# Designing a minibinder against a PEP-CTERM sorting domain-containing protein

The target is a PEP-CTERM sorting domain-containing protein from Gammaproteobacteria.

Target sequence: MTKTLTLLSSVCFFVMASTSWATPVTCGSSQRTATLDSATECKTGEGNTLGNGSTINALYGPTWTQQGSNDGANGTNGFLTTNADSWGQHVTGTWSIDASFWSLFGEAVISIHVGNGGGSPDHFAWAIETGATSGTFSYDKLNGGGGGLSNMKLWSRGTPSTVAEPGSIALLGLGLAGLVASRRKQR

Starting binder sequence: NVKEEERRFQRKLLEIAKILEELEAEDEDFAPLIALLKESLRFISEAVYEELEKNPDAAEFIKEMQAVLEYYKAFAEELLRRRRRRR

Every structure and binding effect described here is a computed prediction rather than a measurement.

## 1. L14V

What happens when binder L14, in helix 1, is shortened to valine?

Prediction: The variant ranks better and becomes the parent, the design on which the next substitution is made. Leucine touches target F79 and D98, whereas valine rests against G78 and F79. The smaller side chain may fit this loop more neatly while keeping nonpolar atoms away from the charged D98. Binder Y49 also gains a hydrogen bond to target Q66 and loses contact with N52.

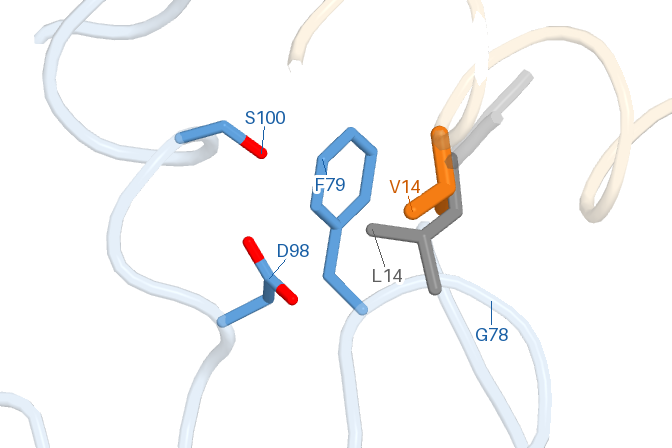
L14V beside target G78, F79 and D98, with the old side chain gray, the new one orange and target residues blue. These views use one predicted model apiece and draw its polar contacts as dashes; the text counts only contacts that most of the models share.

## 2. A17E

How does glutamate fare in place of binder A17, in helix 1?

Prediction: It ranks far worse and is discarded. Alanine sits against the ring of target F79, but with glutamate the binder cannot be placed reliably. A longer, charged side chain is probably hard to accommodate against this nonpolar surface.

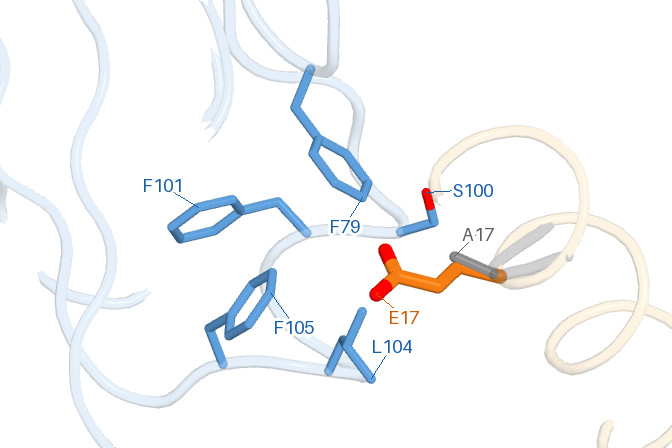
A17E laid onto the parent's pose, near target F79, L104 and F105.

## 3. A67F

What does phenylalanine do at binder position 67, in helix 3?

Prediction: The ranking hardly moves, so the parent stays. The pose shifts, but neither alanine nor phenylalanine keeps a lasting contact with the target. The added ring apparently finds no partner.

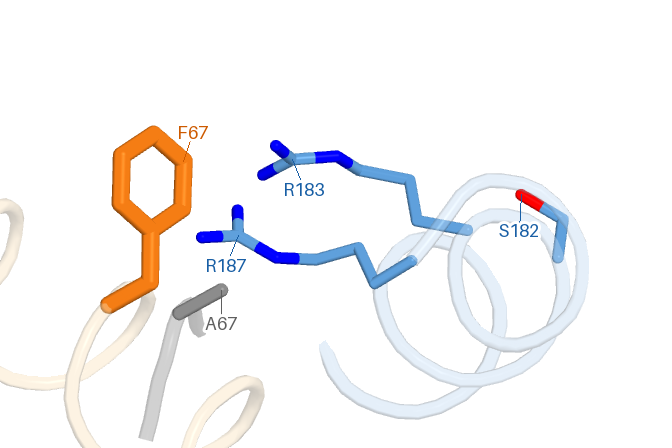
A67F with target S182, R183 and R187.

## 4. Y49Q

What follows from exchanging binder Y49, in helix 2, for glutamine?

Prediction: This variant ranks better, and Y49Q is carried forward. Tyrosine lies against target T65 and Q66 and hydrogen-bonds to Q66. Glutamine keeps the T65 contact and forms hydrogen bonds to the backbone of G51, N52 and Q66. Its flexible side chain ends in an amide that can both donate and accept, which probably suits this exposed backbone better than a rigid ring does.

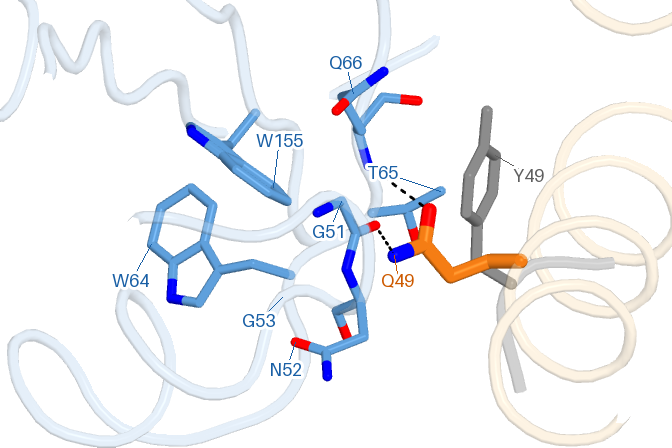
Y49Q among target G51, N52, T65 and Q66.

## 5. E6F

How does the design respond when binder E6, in helix 1, becomes phenylalanine?

Prediction: E6F ranks better and joins the parent. Glutamate only grazes target Q66, while phenylalanine settles against it. Even a polar residue such as glutamine offers methylene groups and a flat amide for a ring to cover, which may explain the gain.

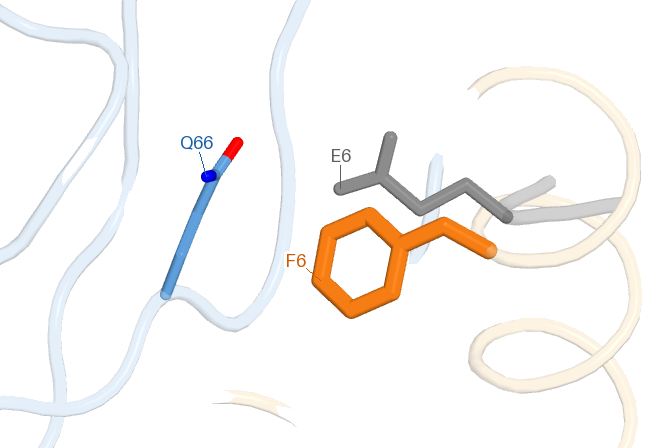
E6F next to target Q66.

## 6. K38L

What is the effect of leucine in place of binder K38, in helix 2?

Prediction: The result ranks far worse, and lysine stays. K38 hydrogen-bonds to the backbone of target S103 and lies along S103 and L104. The leucine variant has no dependable binding pose. Leucine offers nonpolar surface but no side-chain donor, so the missing hydrogen bond is a likely cause.

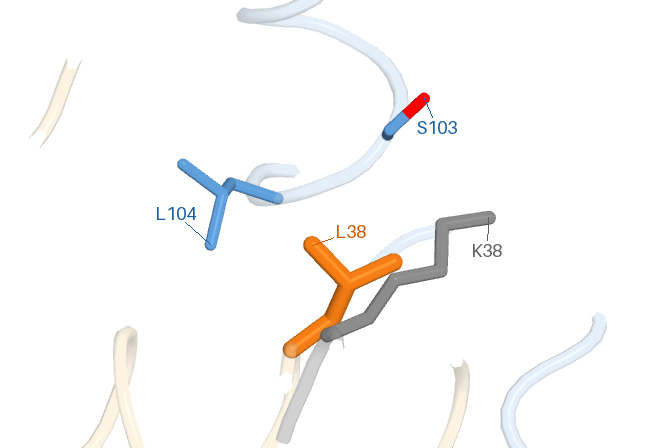
K38L with target S103 and L104.

## 7. Y72I

What changes when binder Y72, in helix 3, becomes isoleucine?

Prediction: The variant ranks about level with the parent and is not adopted. Tyrosine touches target L176, whereas isoleucine has no consistent partner. Binder Q10 also loses contact with target G78. Neither contact seems to contribute much.

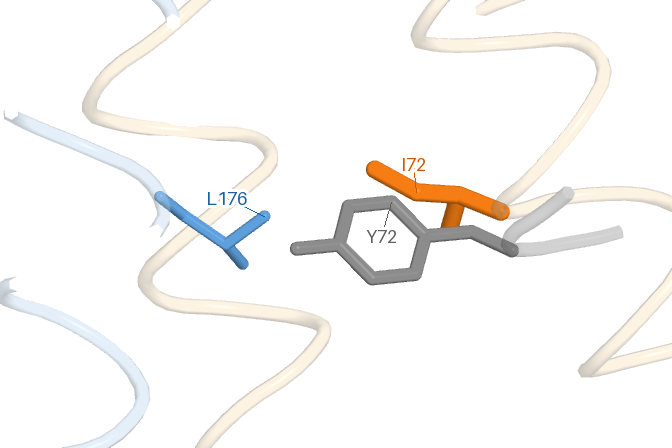
Y72I near target L176.

## 8. E24L

How does leucine compare with glutamate at binder position 24, in helix 1?

Prediction: Leucine ranks far worse and is dropped. E24 only brushes target S103, and L24 makes no persistent contact. The pose shifts, however: binder Q10 loses its hydrogen bond to the target Q66 backbone, and binder E21 leaves target S100. These losses may account for the decline, though the contacts do not explain why the binder moves.

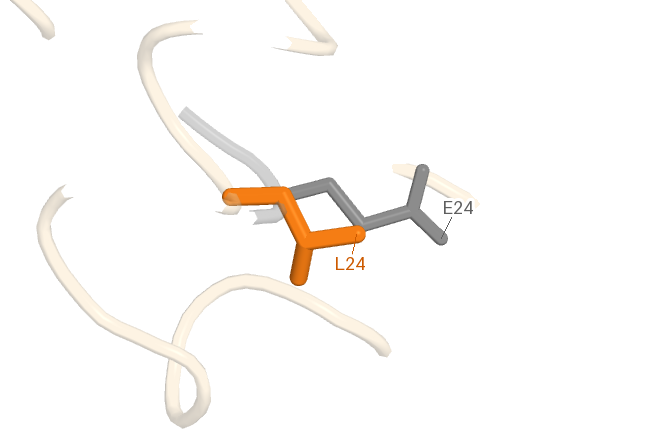
E24L with the parent binder laid onto the variant's pose, where no target residue is close enough to draw.

## 9. R11N, E60G and F61Y

What happens when the binder takes R11N in helix 1 together with E60G and F61Y in helix 3?

Prediction: Together they rank better, and all three pass into the parent. R11 has no regular partner, but N11 hydrogen-bonds to the backbone of target G78. In helix 3, the salt bridge from E60 to target R187 and the contact from F61 to target R184 disappear, with nothing steady replacing them. Binder L13 gains contact with target L104, while binder Q10 loses G78.

The short asparagine amide plausibly suits the accessible backbone of a glycine, but no single substitution can be credited.

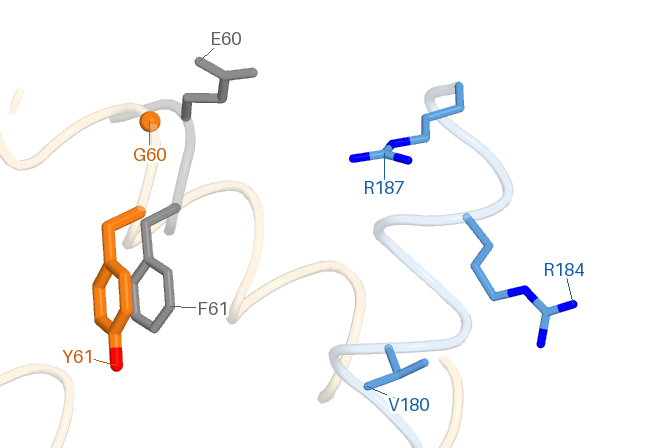
F61Y and E60G with target V180, R184 and R187.

## 10. Q10H, F43R and Y71E

How does the binder fare with Q10H in helix 1, F43R in helix 2 and Y71E in helix 3?

Prediction: The combination ranks far worse, and none of it is kept. In the parent, Q10 hydrogen-bonds to the backbone of target Q66 and rests against Q67, while F43 and Y71 have no stable target contacts. The variant yields no trustworthy pose. Histidine may fit poorly against the target strand, or the new charges may disturb the binder's own fold; this variant cannot separate those possibilities.

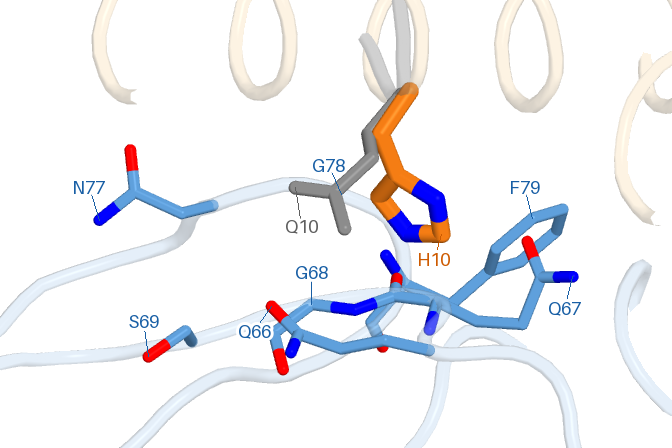
Q10H laid onto the parent's pose, near target Q66, Q67, G78 and F79.

## 11. L13Q

What does glutamine do in place of binder L13, in helix 1?

Prediction: L13Q ranks far worse, so leucine remains. L13 nestles against target F79 and L104, whereas glutamine makes only glancing contact with Q67 and F79. Binder A17 picks up target L104, but binder R42 loses its close fit against that residue, as does binder Q10 against target Q67. A polar amide seems a poor match for this hydrophobic patch.

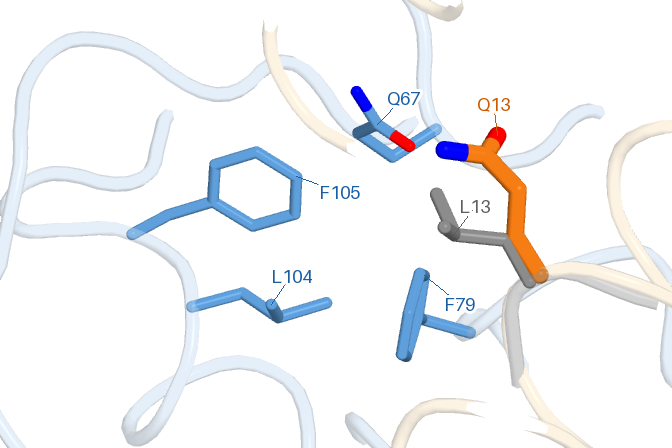
L13Q among target Q67, F79, L104 and F105.

## 12. L13R

And what does arginine do at binder position 13?

Prediction: This too ranks far worse and is set aside. Where leucine covers target F79 and L104, arginine leaves the binder's placement uncertain. Burying its charge would be costly, and the two results together suggest that this position needs a nonpolar side chain.

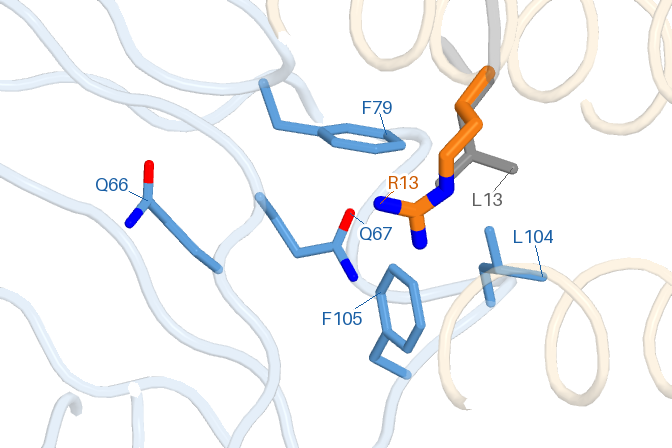
L13R laid onto the parent's pose, near target Q67, F79 and L104.

## 13. Q10I, A17V and E21D

What comes of combining Q10I, A17V and E21D in the binder's helix 1?

Prediction: The set ranks about the same as the parent, which is retained. I10 gives up glutamine's hydrogen bond to the target Q66 backbone and touches Q67, G78 and F79. Position 17 moves from target F79 to S100 and L104, and D21 trades glutamate's contact with S100 for a hydrogen bond to S103. Binder K38 gains a hydrogen bond to target S103, while binder L41 loses L104. Gains and losses may cancel, but their individual effects are unknown.

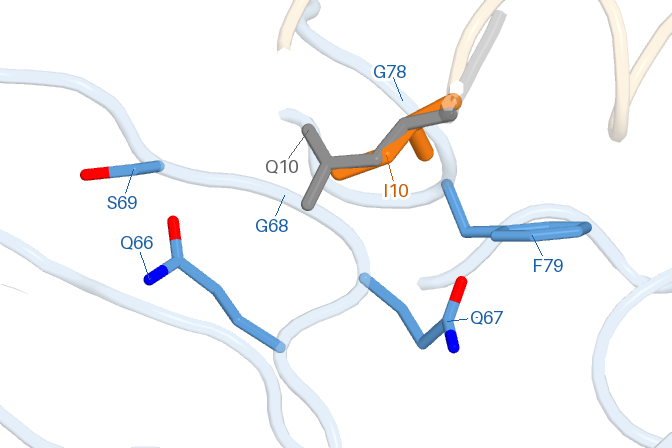
Q10I with target Q66, Q67, G78 and F79.

## 14. K38L

How does the binder's K38L substitution behave in the current parent?

Prediction: Again it ranks far worse and is left out. Lysine still bonds to the target S103 backbone and touches L104, and again leucine gives no credible pose. The same outcome in two parents supports a role for a long hydrogen-bond donor here.

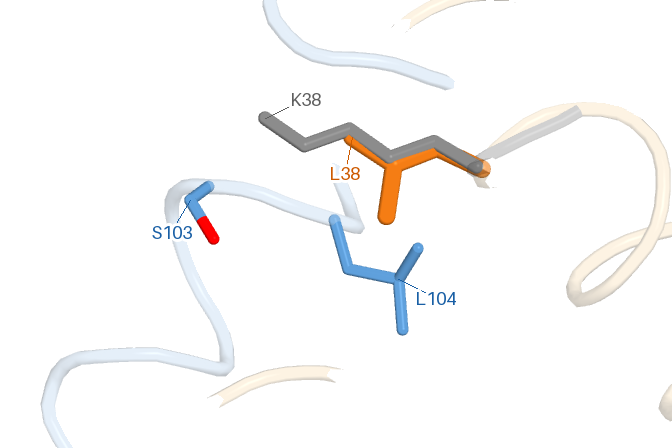
K38L laid onto the parent's pose, beside target S103 and L104.

## 15. K18L

What happens when binder K18, in helix 1, becomes leucine?

Prediction: The variant ranks far worse, leaving the parent unchanged. Lysine forms a salt bridge with target D98, and with leucine no convincing arrangement of the complex emerges. An uncharged side chain cannot pair with the aspartate, so the salt bridge probably helps position the helix.

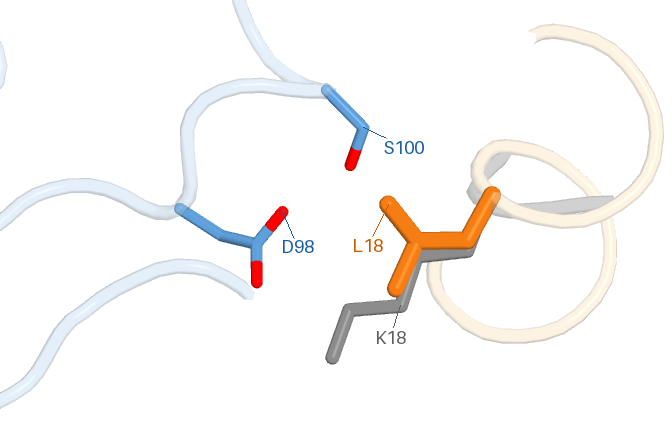
K18L laid onto the parent's pose, near target D98 and S100.

## 16. Q10L

What is the effect of leucine at binder position 10, with no other substitution?

Prediction: Q10L ranks far worse and is not kept. Glutamine bonds to the target Q66 backbone and lies against Q67, whereas the leucine variant cannot be positioned with confidence. Losing the hydrogen bond may contribute, yet variant 13 loses it too and holds its rank. Isoleucine's different shape, or the accompanying substitutions, may compensate there.

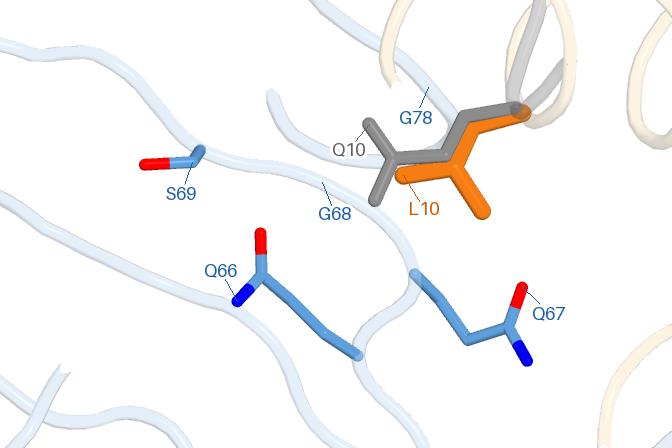
Q10L laid onto the parent's pose, near target Q66, Q67 and G78.

## The final design and what this target wants

The best design is variant 9, which carries E6F, R11N, L14V, Y49Q, E60G and F61Y. It ranks far better than the starting binder, and its interface is predicted with confidence.

Final binder sequence: NVKEEFRRFQNKLVEIAKILEELEAEDEDFAPLIALLKESLRFISEAVQEELEKNPDAAGYIKEMQAVLEYYKAFAEELLRRRRRRR

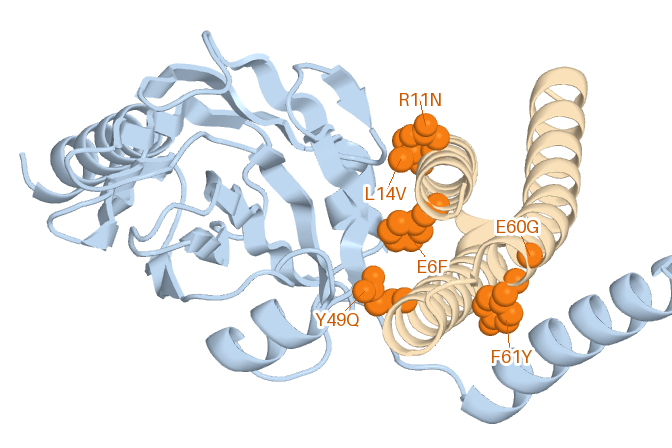
The whole final complex, with the target pale blue, the binder pale orange and side chains that differ from the start as orange spheres.

The predictions favor an interface carried by binder helices 1 and 2, with a nonpolar center over target F79 and L104. That means leucine at binder position 13, a compact valine at 14 and a small, uncharged residue at 17. Nearby, an aromatic ring at 6 covers target Q66.

Around that center, they favor polar side chains that reach specific partners. Binder K18 pairs with target D98, binder K38 bonds to the target S103 backbone, and glutamines at 10 and 49 bond to the target Q66 backbone. Binder N11 reaches the target G78 backbone, though its benefit is not isolated. The model also has binder K3 and R7 pairing with target D71, and binder R42 and S45 bonding to target L104 and Q67 respectively, but these positions are untested.

The predictions argue against glutamine or arginine at binder position 13, glutamate at 17, and leucine at 10, 18, 24 or 38. Helix 3 contacts with the target's C-terminal stretch appear dispensable.